Side-chain substitutions in a minibinder against BDNF

The target was the neurotrophic factor BDNF, precursor form, from Xiphophorus maculatus.

Target sequence: HSDPSRRGELSVCDSISQWVTAVDKKTAIDMSGQTVTVMEKVPVPNGQLKQYFYETKCNPMGYTKDGCRGIDKRHYTSQCRTTQSYVRALTMDSKKKIGWRFIRIDTSCVCTLTIKRGR

Starting binder sequence: MFSKKERKEIAQEYADRIAKEGGENIAAIANELLEAFKDMLTEEQIEALEEIGAEDPNLMLQFLVSIIMEGEKNPKAAVKLYKKN

Predicted complex (target, then binder):
């Protein structure tokens, strides 16, 4: 994959990534903003298929928990923030209806800057 | 043939790659993982995963990782359930 520089790269935000299951992610927010229960397994003929999700979030124990690296603090305040995207998952709503829904998962850790300029 | 431990290590390697390369490359990453495990899958499983991946590469990746991590042998049934919705 194209990358202008592979040496000397320094992450602006520290993150952690892992595959998680419903044991780690028991509930989630769907596209309607409602809390749904994530099903551990998808029923299939002659068995079940466990759901796995890829998550990336800001490392709460990282060096960037209190601010991004490499930011000019004279002009900006900064914060590493976990961002989310939607993926399909088999879930149960509050009425006990099971169905495929899009749910939010943590997918990146990005630096957010707030400009300190005068008004 | 990969051991259970090796399967977990490979899956984690791909998780780290997604974190570094971003979500826009997920289709390429998913196809690369499928190719790496192709010899351990039936022709029917590969076809099912490719059908899912054409519409939702992230879901293909999730199913593939489930098969790899758990040794699941019937992803075709999961594909039918997805397509029905």
């Amino acid at each position: 994959h194209s990358d202008p520089s592979r040496r000397g790269e320094l992450s602006v935000c520290d993150s952690i990534s892992q595959w998680v299951t419903a044991v780690d992610k028991k509930t989630a927010i769907d596209m309607s903003g409602q809390t749904v229960t994530v099903m551990e397994k998808v029923p299939v003929p002659n068995g079940q298929l466990k759901q796995y999700f890829y998550e990336t979030k800001c490392n709460p124990m990282g060096y960037t928990k209190d601010g991004c690296r490499g930011i000019d603090k004279r002009h900006y305040t900064s914060q590493c923030r976990t961002t989310q995207s939607y993926v399909r998952a088999l879930t149960m709503d509050s009425k006990k209806k099971i169905g495929w829904r899009f749910i939010r998962i943590d997918t990146s850790c990005v630096c957010t800057l707030t400009i300190k300029r005068g008004r | 043939m990969f051991s259970k431990k090796e399967r977990k290590e490979i899956a984690q390697e791909y998780a780290d790659r997604i974190a570094k390369e971003g979500g826009e490359n997920i289709a390429a990453i998913a196809n690369e993982l499928l190719e790496a495990f192709k010899d351990m899958l039936t022709e029917e499983q590969i076809e099912a995963l490719e059908e899912i991946g054409a519409e939702d590469p992230n879901l293909m990746l999730q199913f593939l990782v489930s098969i790899i991590m758990e040794g699941e042998k019937n992803p075709k049934a999961a594909v039918k359930l997805y397509k029905k919705n």

All structures and changes in binding described here came from computational prediction, and none was measured.

The first mutant combined I18L and M69L. In the starting design, Ile18 of the binder's first helix lay against target Tyr54, and Met69 of its fourth helix against target Tyr52. The pair was predicted to be neutral, so the starting design remained the running best. Each leucine kept its predecessor's partner, although binder Ser66 lost contact with target Leu49. One medium-sized hydrophobic side chain apparently could stand in for another against these rings.

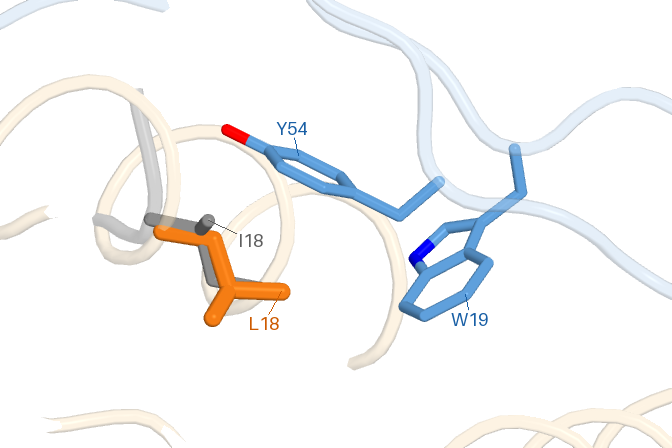
I18L beside target Trp19 and Tyr54, with the old side chain in gray, the new one in orange and target residues in blue. Here and below, any dashes link polar atoms that lie close in one sampled model; some don't hold up in repeat predictions, and the text doesn't count them.

D56E lengthened a binder loop aspartate that formed a salt bridge with target Arg88. This mutant was predicted to bind worse and was dropped. It could not be placed reliably on the target, so its contacts were unknown. Because glutamate keeps the negative charge, the result suggested that side-chain length or geometry mattered here.

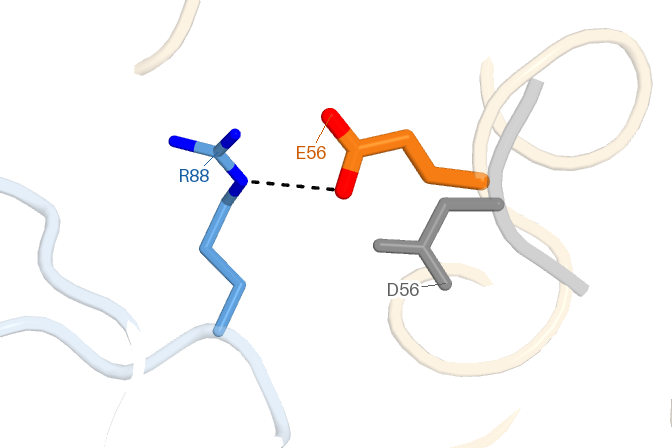
D56E and target Arg88.

The next mutant carried A15G and A77L. Binder Ala15, in the first helix, rested on target Tyr54 and hydrogen-bonded to it through the backbone, while loop residue Ala77 touched target Val44 and Pro45. The mutant was predicted to bind far better and became the running best. Leu77 kept both partners, whereas Gly15 only grazed target Trp19 and Tyr54. Around it, the contacts shifted: target Tyr54 lost its packing with binder Ile18 and its hydrogen bond to the Ala19 backbone, but gained packing and a hydrogen bond with binder Gln12, plus a bond to the Asp16 backbone. Removing a methyl group may have let the tyrosine settle differently against the helix, though this mutant alone could not separate the two substitutions.

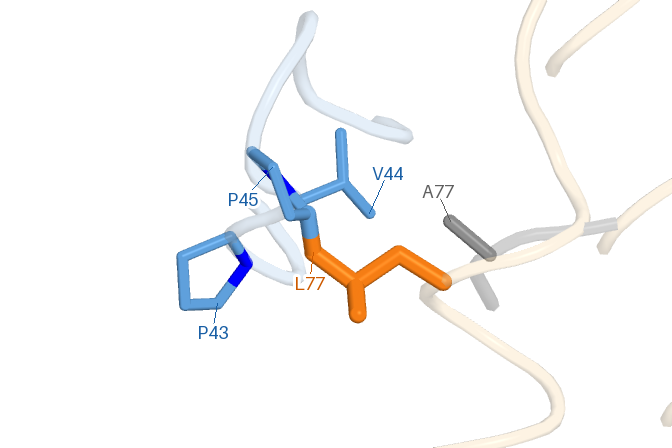
A77L with target Pro43, Val44 and Pro45.

I18L was then made alone, in a running best whose Ile18 now leaned on target Trp19. The substitution was predicted to be beneficial and was carried forward. Leu18 made only a glancing contact with target Tyr54, so the contacts did not explain the gain. Leucine suits a helix better than the beta-branched isoleucine, which may have helped one turn away from a flexible glycine. The same substitution had been part of a neutral pair earlier, a reminder that an outcome belongs to its sequence context.

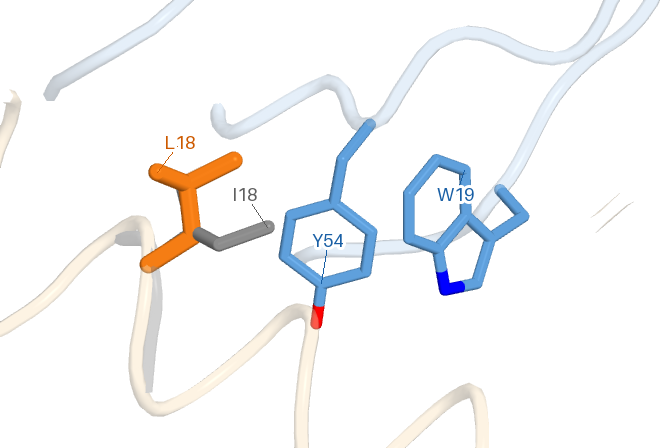
I18L near target Trp19 and Tyr54.

G15A and A78L came together. Binder Gly15 lightly touched target Trp19 and Tyr54, and loop residue Ala78 sat against target Pro45. Predicted to bind far worse, this mutant was discarded. Leu78 reached target Leu49, and Ala15 pressed on both aromatic rings. Target Tyr54 regained its hydrogen bonds to the binder backbone at positions 15 and 19 and lost those to Gln12 and Asp16. This return toward the starting arrangement cast suspicion on the alanine, without clearing Leu78.

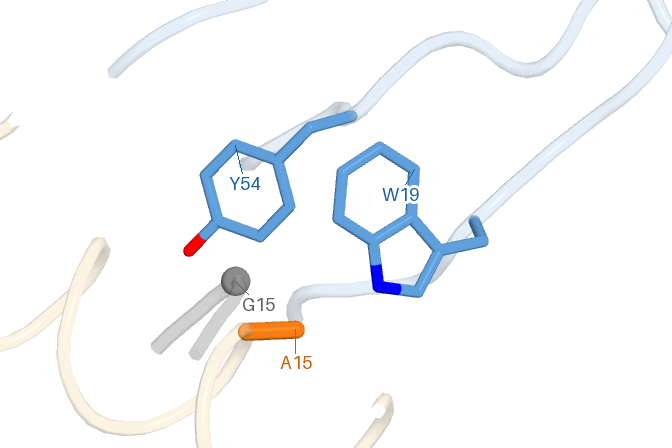
G15A with target Trp19 and Tyr54.

F63L replaced a phenylalanine in the binder's fourth helix that contacted target Leu49 and Trp100. It was predicted to be deleterious, and Phe63 stayed. Leu63 still met target Leu49 but no longer reached Trp100, and packing was also lost between binder Gln62 and target Tyr52 and between binder Ser66 and target Leu49. The larger aromatic ring probably spanned this hydrophobic patch in a way leucine could not.

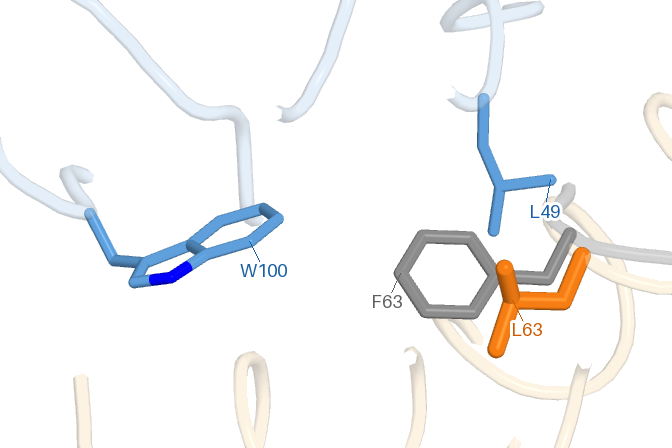
F63L with target Leu49 and Trp100.

Q12N shortened a glutamine in the binder's first helix that hydrogen-bonded to the backbone of target Ser17 and both bonded to and lay against target Tyr54. The mutant was predicted to bind about as well as the running best, which was left unchanged. Asn12 merely brushed target Trp19 and Tyr54. The glutamine's hydrogen bonds therefore seemed to add little on balance, as can happen when polar groups could bond to water instead.

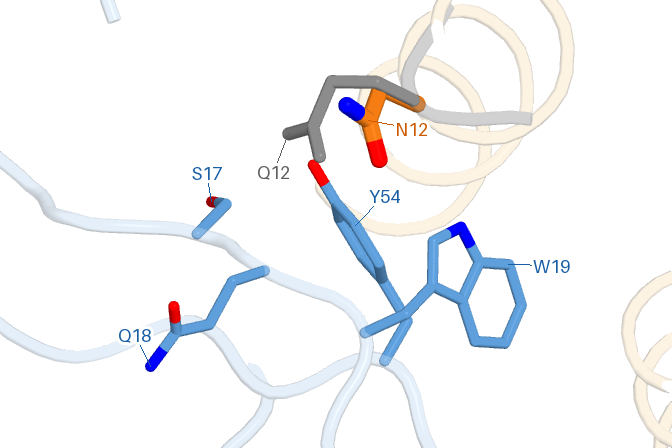
Q12N among target Ser17, Gln18, Trp19 and Tyr54.

Another mutant paired G15A with N74K. Both binder residues had only faint contacts, Gly15 with target Trp19 and Tyr54, and loop residue Asn74 with target Leu49. The combination was predicted to be strongly deleterious and was not kept. Lys74 found no lasting partner, and Ala15 lay against target Trp19. Packing appeared elsewhere, including binder Leu81 on target Val44, but target Tyr54 again lost its bonds to binder Gln12 and Asp16. Alanine at position 15 was the likely cause, being common to two large losses.

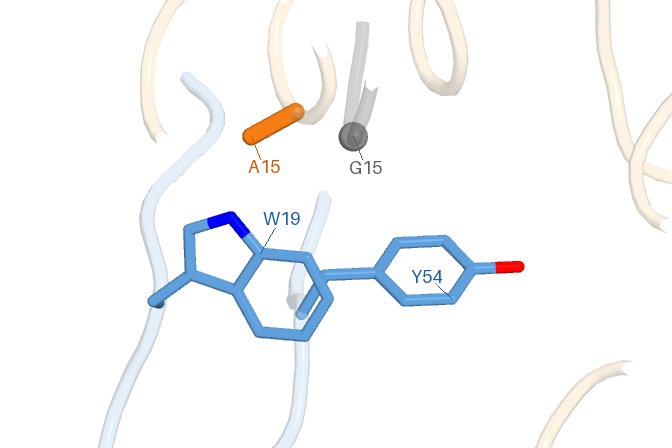
G15A beside target Trp19 and Tyr54.

A19E and F63V altered two binder helices at once. Ala19 had rested on target Tyr54, and Phe63 on target Leu49 and Trp100. The mutant was predicted to bind worse and was set aside. Glu19 lay against target Thr56 instead, Val63 scarcely reached target Leu49, and binder Leu59 lost its contact with target Trp100. This fitted a need for a large side chain at position 63, although the glutamate might also have contributed.

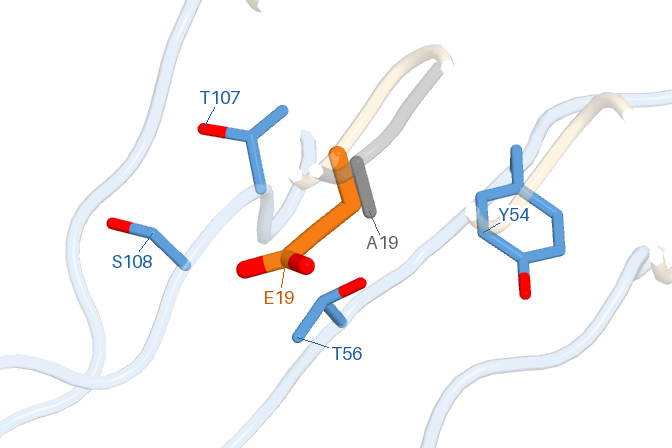
A19E with target Tyr54, Thr56, Thr107 and Ser108.

G15A was next tested by itself, adding a single methyl group where the binder skimmed target Trp19 and Tyr54. The mutant was predicted to bind far worse, and glycine was retained. Ala15 packed against target Ser17 and Tyr54, and the tyrosine once more traded its bonds with binder Gln12 and Asp16 for bonds to the backbone at positions 15 and 19. Alanine alone was thus enough for the predicted loss, even though it made more direct contact and generally stabilizes helices better than glycine. The likeliest reading was that the target's rings needed room at this spot.

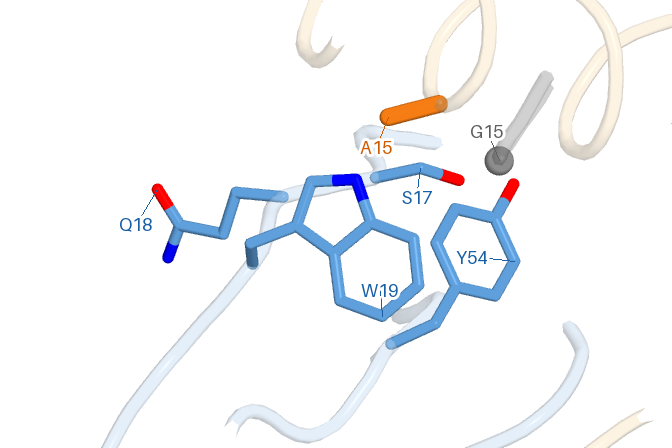
G15A among target Ser17, Gln18, Trp19 and Tyr54.

G15L and D56W enlarged both the binder glycine beside target Trp19 and Tyr54 and the aspartate paired with target Arg88. Together they were predicted to be strongly deleterious, and neither was adopted. No dependable model of the complex emerged. Crowding at position 15 and loss of the salt bridge were both plausible causes, but they could not be told apart.

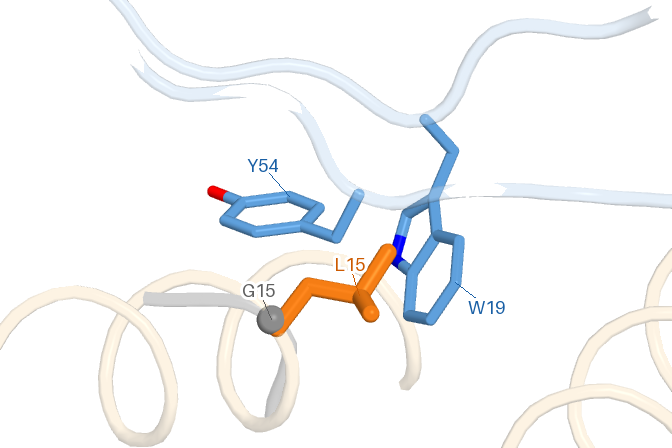
G15L, with the mutant laid onto the earlier design's pose, beside target Trp19 and Tyr54.

A36I was combined with L77V. Ala36, in the binder's second helix, had no consistent contact with the target, while Leu77 by now only skimmed target Val44, Pro45 and Leu49. This mutant was predicted to bind better and took over as the running best. Ile36 likewise had no regular target partner, Val77 lightly touched target Pro45 and Leu49, and binder Ser66 lost its packing against Leu49. The contacts did not account for the improvement. An effect on the binder's own fold was possible, and neither substitution could be credited alone.

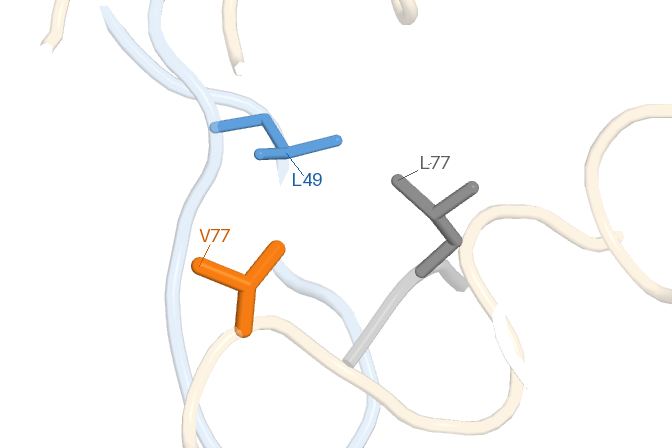
L77V near target Leu49, with the old binder laid onto the new pose.

D56G removed the binder side chain that formed the salt bridge with target Arg88. It was predicted to be highly deleterious, so the aspartate remained. Gly56 made no persistent contact with the target. Binder Val77 gained packing on target Val44, but binder Gln62 and Phe63 lost theirs on target Phe53 and Val42, respectively. Taken with D56E, this suggested that a short acidic side chain anchored the loop and helped position the neighboring fourth helix.

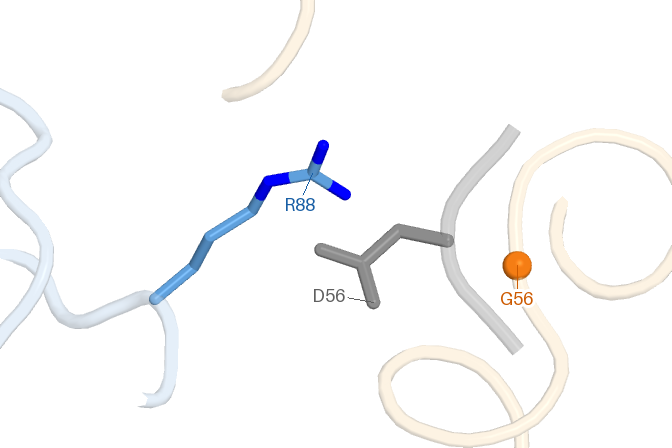
D56G and target Arg88.

L59Y and A78F introduced two aromatic rings. Leu59, in the binder's fourth helix, had lain against target Trp100, and Ala78 had grazed target Pro45 and Asn46. The mutant was predicted to bind much worse and was rejected. Tyr59 touched target Arg88 as well as Trp100, while Phe78 had no stable partner. Binder Gln62 gained a hydrogen bond to the Arg88 backbone but left target Tyr52, and binder Phe63 lost target Trp100. The tyrosine may have displaced useful packing, although bulk at position 78 had now featured in two large losses and could also have been responsible.

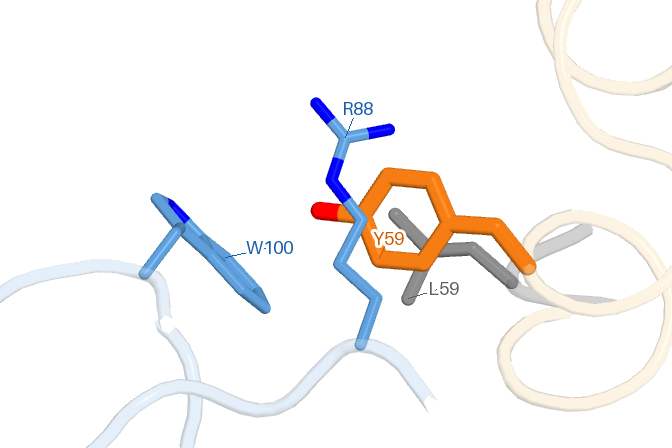
L59Y with target Arg88 and Trp100.

Q12L and L18D both fell in the binder's first helix. Gln12 had hydrogen-bonded to target Tyr54 and the Ser17 backbone, and Leu18 had just reached Tyr54. The pair was predicted to be strongly deleterious, leaving the running best as it was. Leu12 kept packing against the tyrosine without the hydrogen bonds, Asp18 made no sustained target contact, and binder Asp16 lost its bond to Tyr54. Since Q12N had given up the glutamine's bonds at little cost, aspartate was the likelier culprit, being charged and poorly suited to a helix, but it was not tested alone.

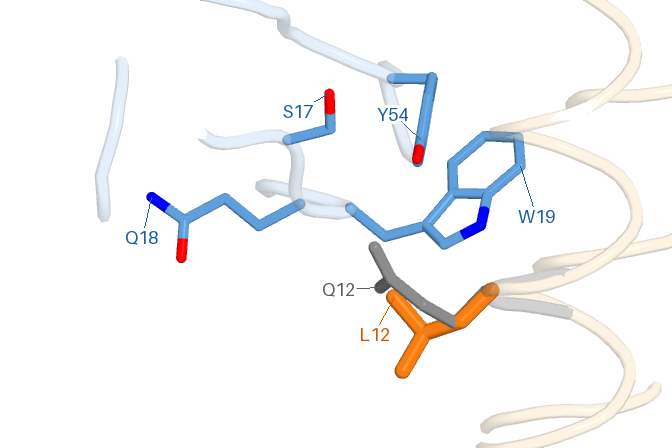
Q12L among target Ser17, Gln18, Trp19 and Tyr54.

V79N put a polar side chain in place of a binder loop valine that had marginal contact with target Pro45. The substitution was predicted to be neutral and was not carried forward. Asn79 had no regular target partner, and binder Glu70 gained packing against target Tyr52. Position 79 probably lay too far toward the edge of the interface for this exchange to matter.

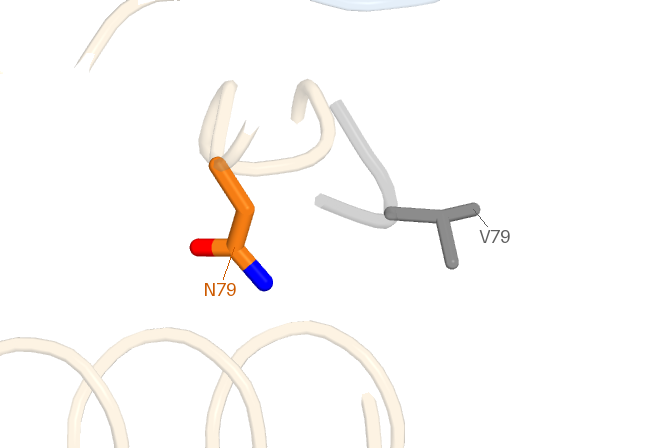
V79N, with the old binder laid onto the new pose and no target residue close enough to be drawn.

The best design overall carried A15G, I18L, A36I and A77V, the last reached by way of leucine. It was predicted to bind far better than the starting design, and its interface was modelled with confidence.

Final binder sequence: MFSKKERKEIAQEYGDRLAKEGGENIAAIANELLEIFKDMLTEEQIEALEEIGAEDPNLMLQFLVSIIMEGEKNPKVAVKLYKKN

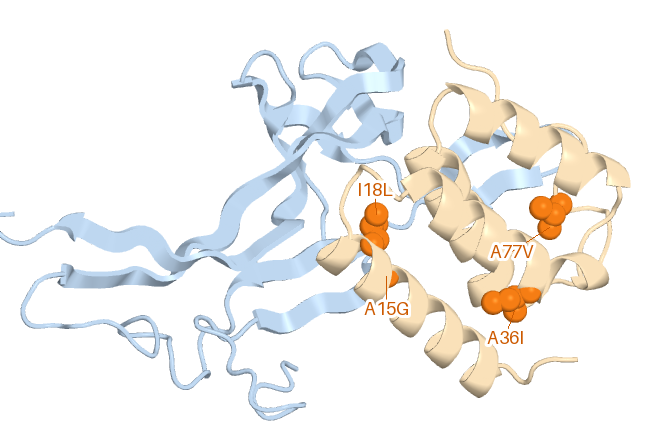
The whole final complex, with the target in pale blue, the binder in pale orange and the side chains that differ from the start as orange spheres.

Against this target, the predictions favored a first helix that left room for target Trp19 and Tyr54. Glycine at binder position 15 was the clearest preference, with leucine favored over isoleucine at 18 once that glycine was present. Around them, the binder's Ala11 backbone hydrogen-bonded to target Trp19, while Gln12, Asp16 and Ala19 held target Tyr54. Position 12 also tolerated asparagine.

The predictions further favored aspartate at binder position 56, opposite target Arg88, and the large ring of phenylalanine at 63, across target Val42, Leu49 and Trp100. The rest of the fourth helix covered target Trp19, Tyr52, Phe53 and Trp100 with Leu59, Leu61, Gln62, Val65 and Met69, while binder Ser66 and Glu70 made polar contacts with target Lys50. Most of these supporting positions were never varied, so their roles rested on the modelled structure alone. Binder Ile36 and Val77 were favored as a pair, for reasons the contacts did not reveal.

The predictions argued against adding a side chain at binder position 15, lengthening or removing the acid at 56, and shrinking the ring at 63. Less certainly, because they appeared only in double mutants, they also disfavored acids at 18 and 19, tyrosine at 59 and bulky residues at 78.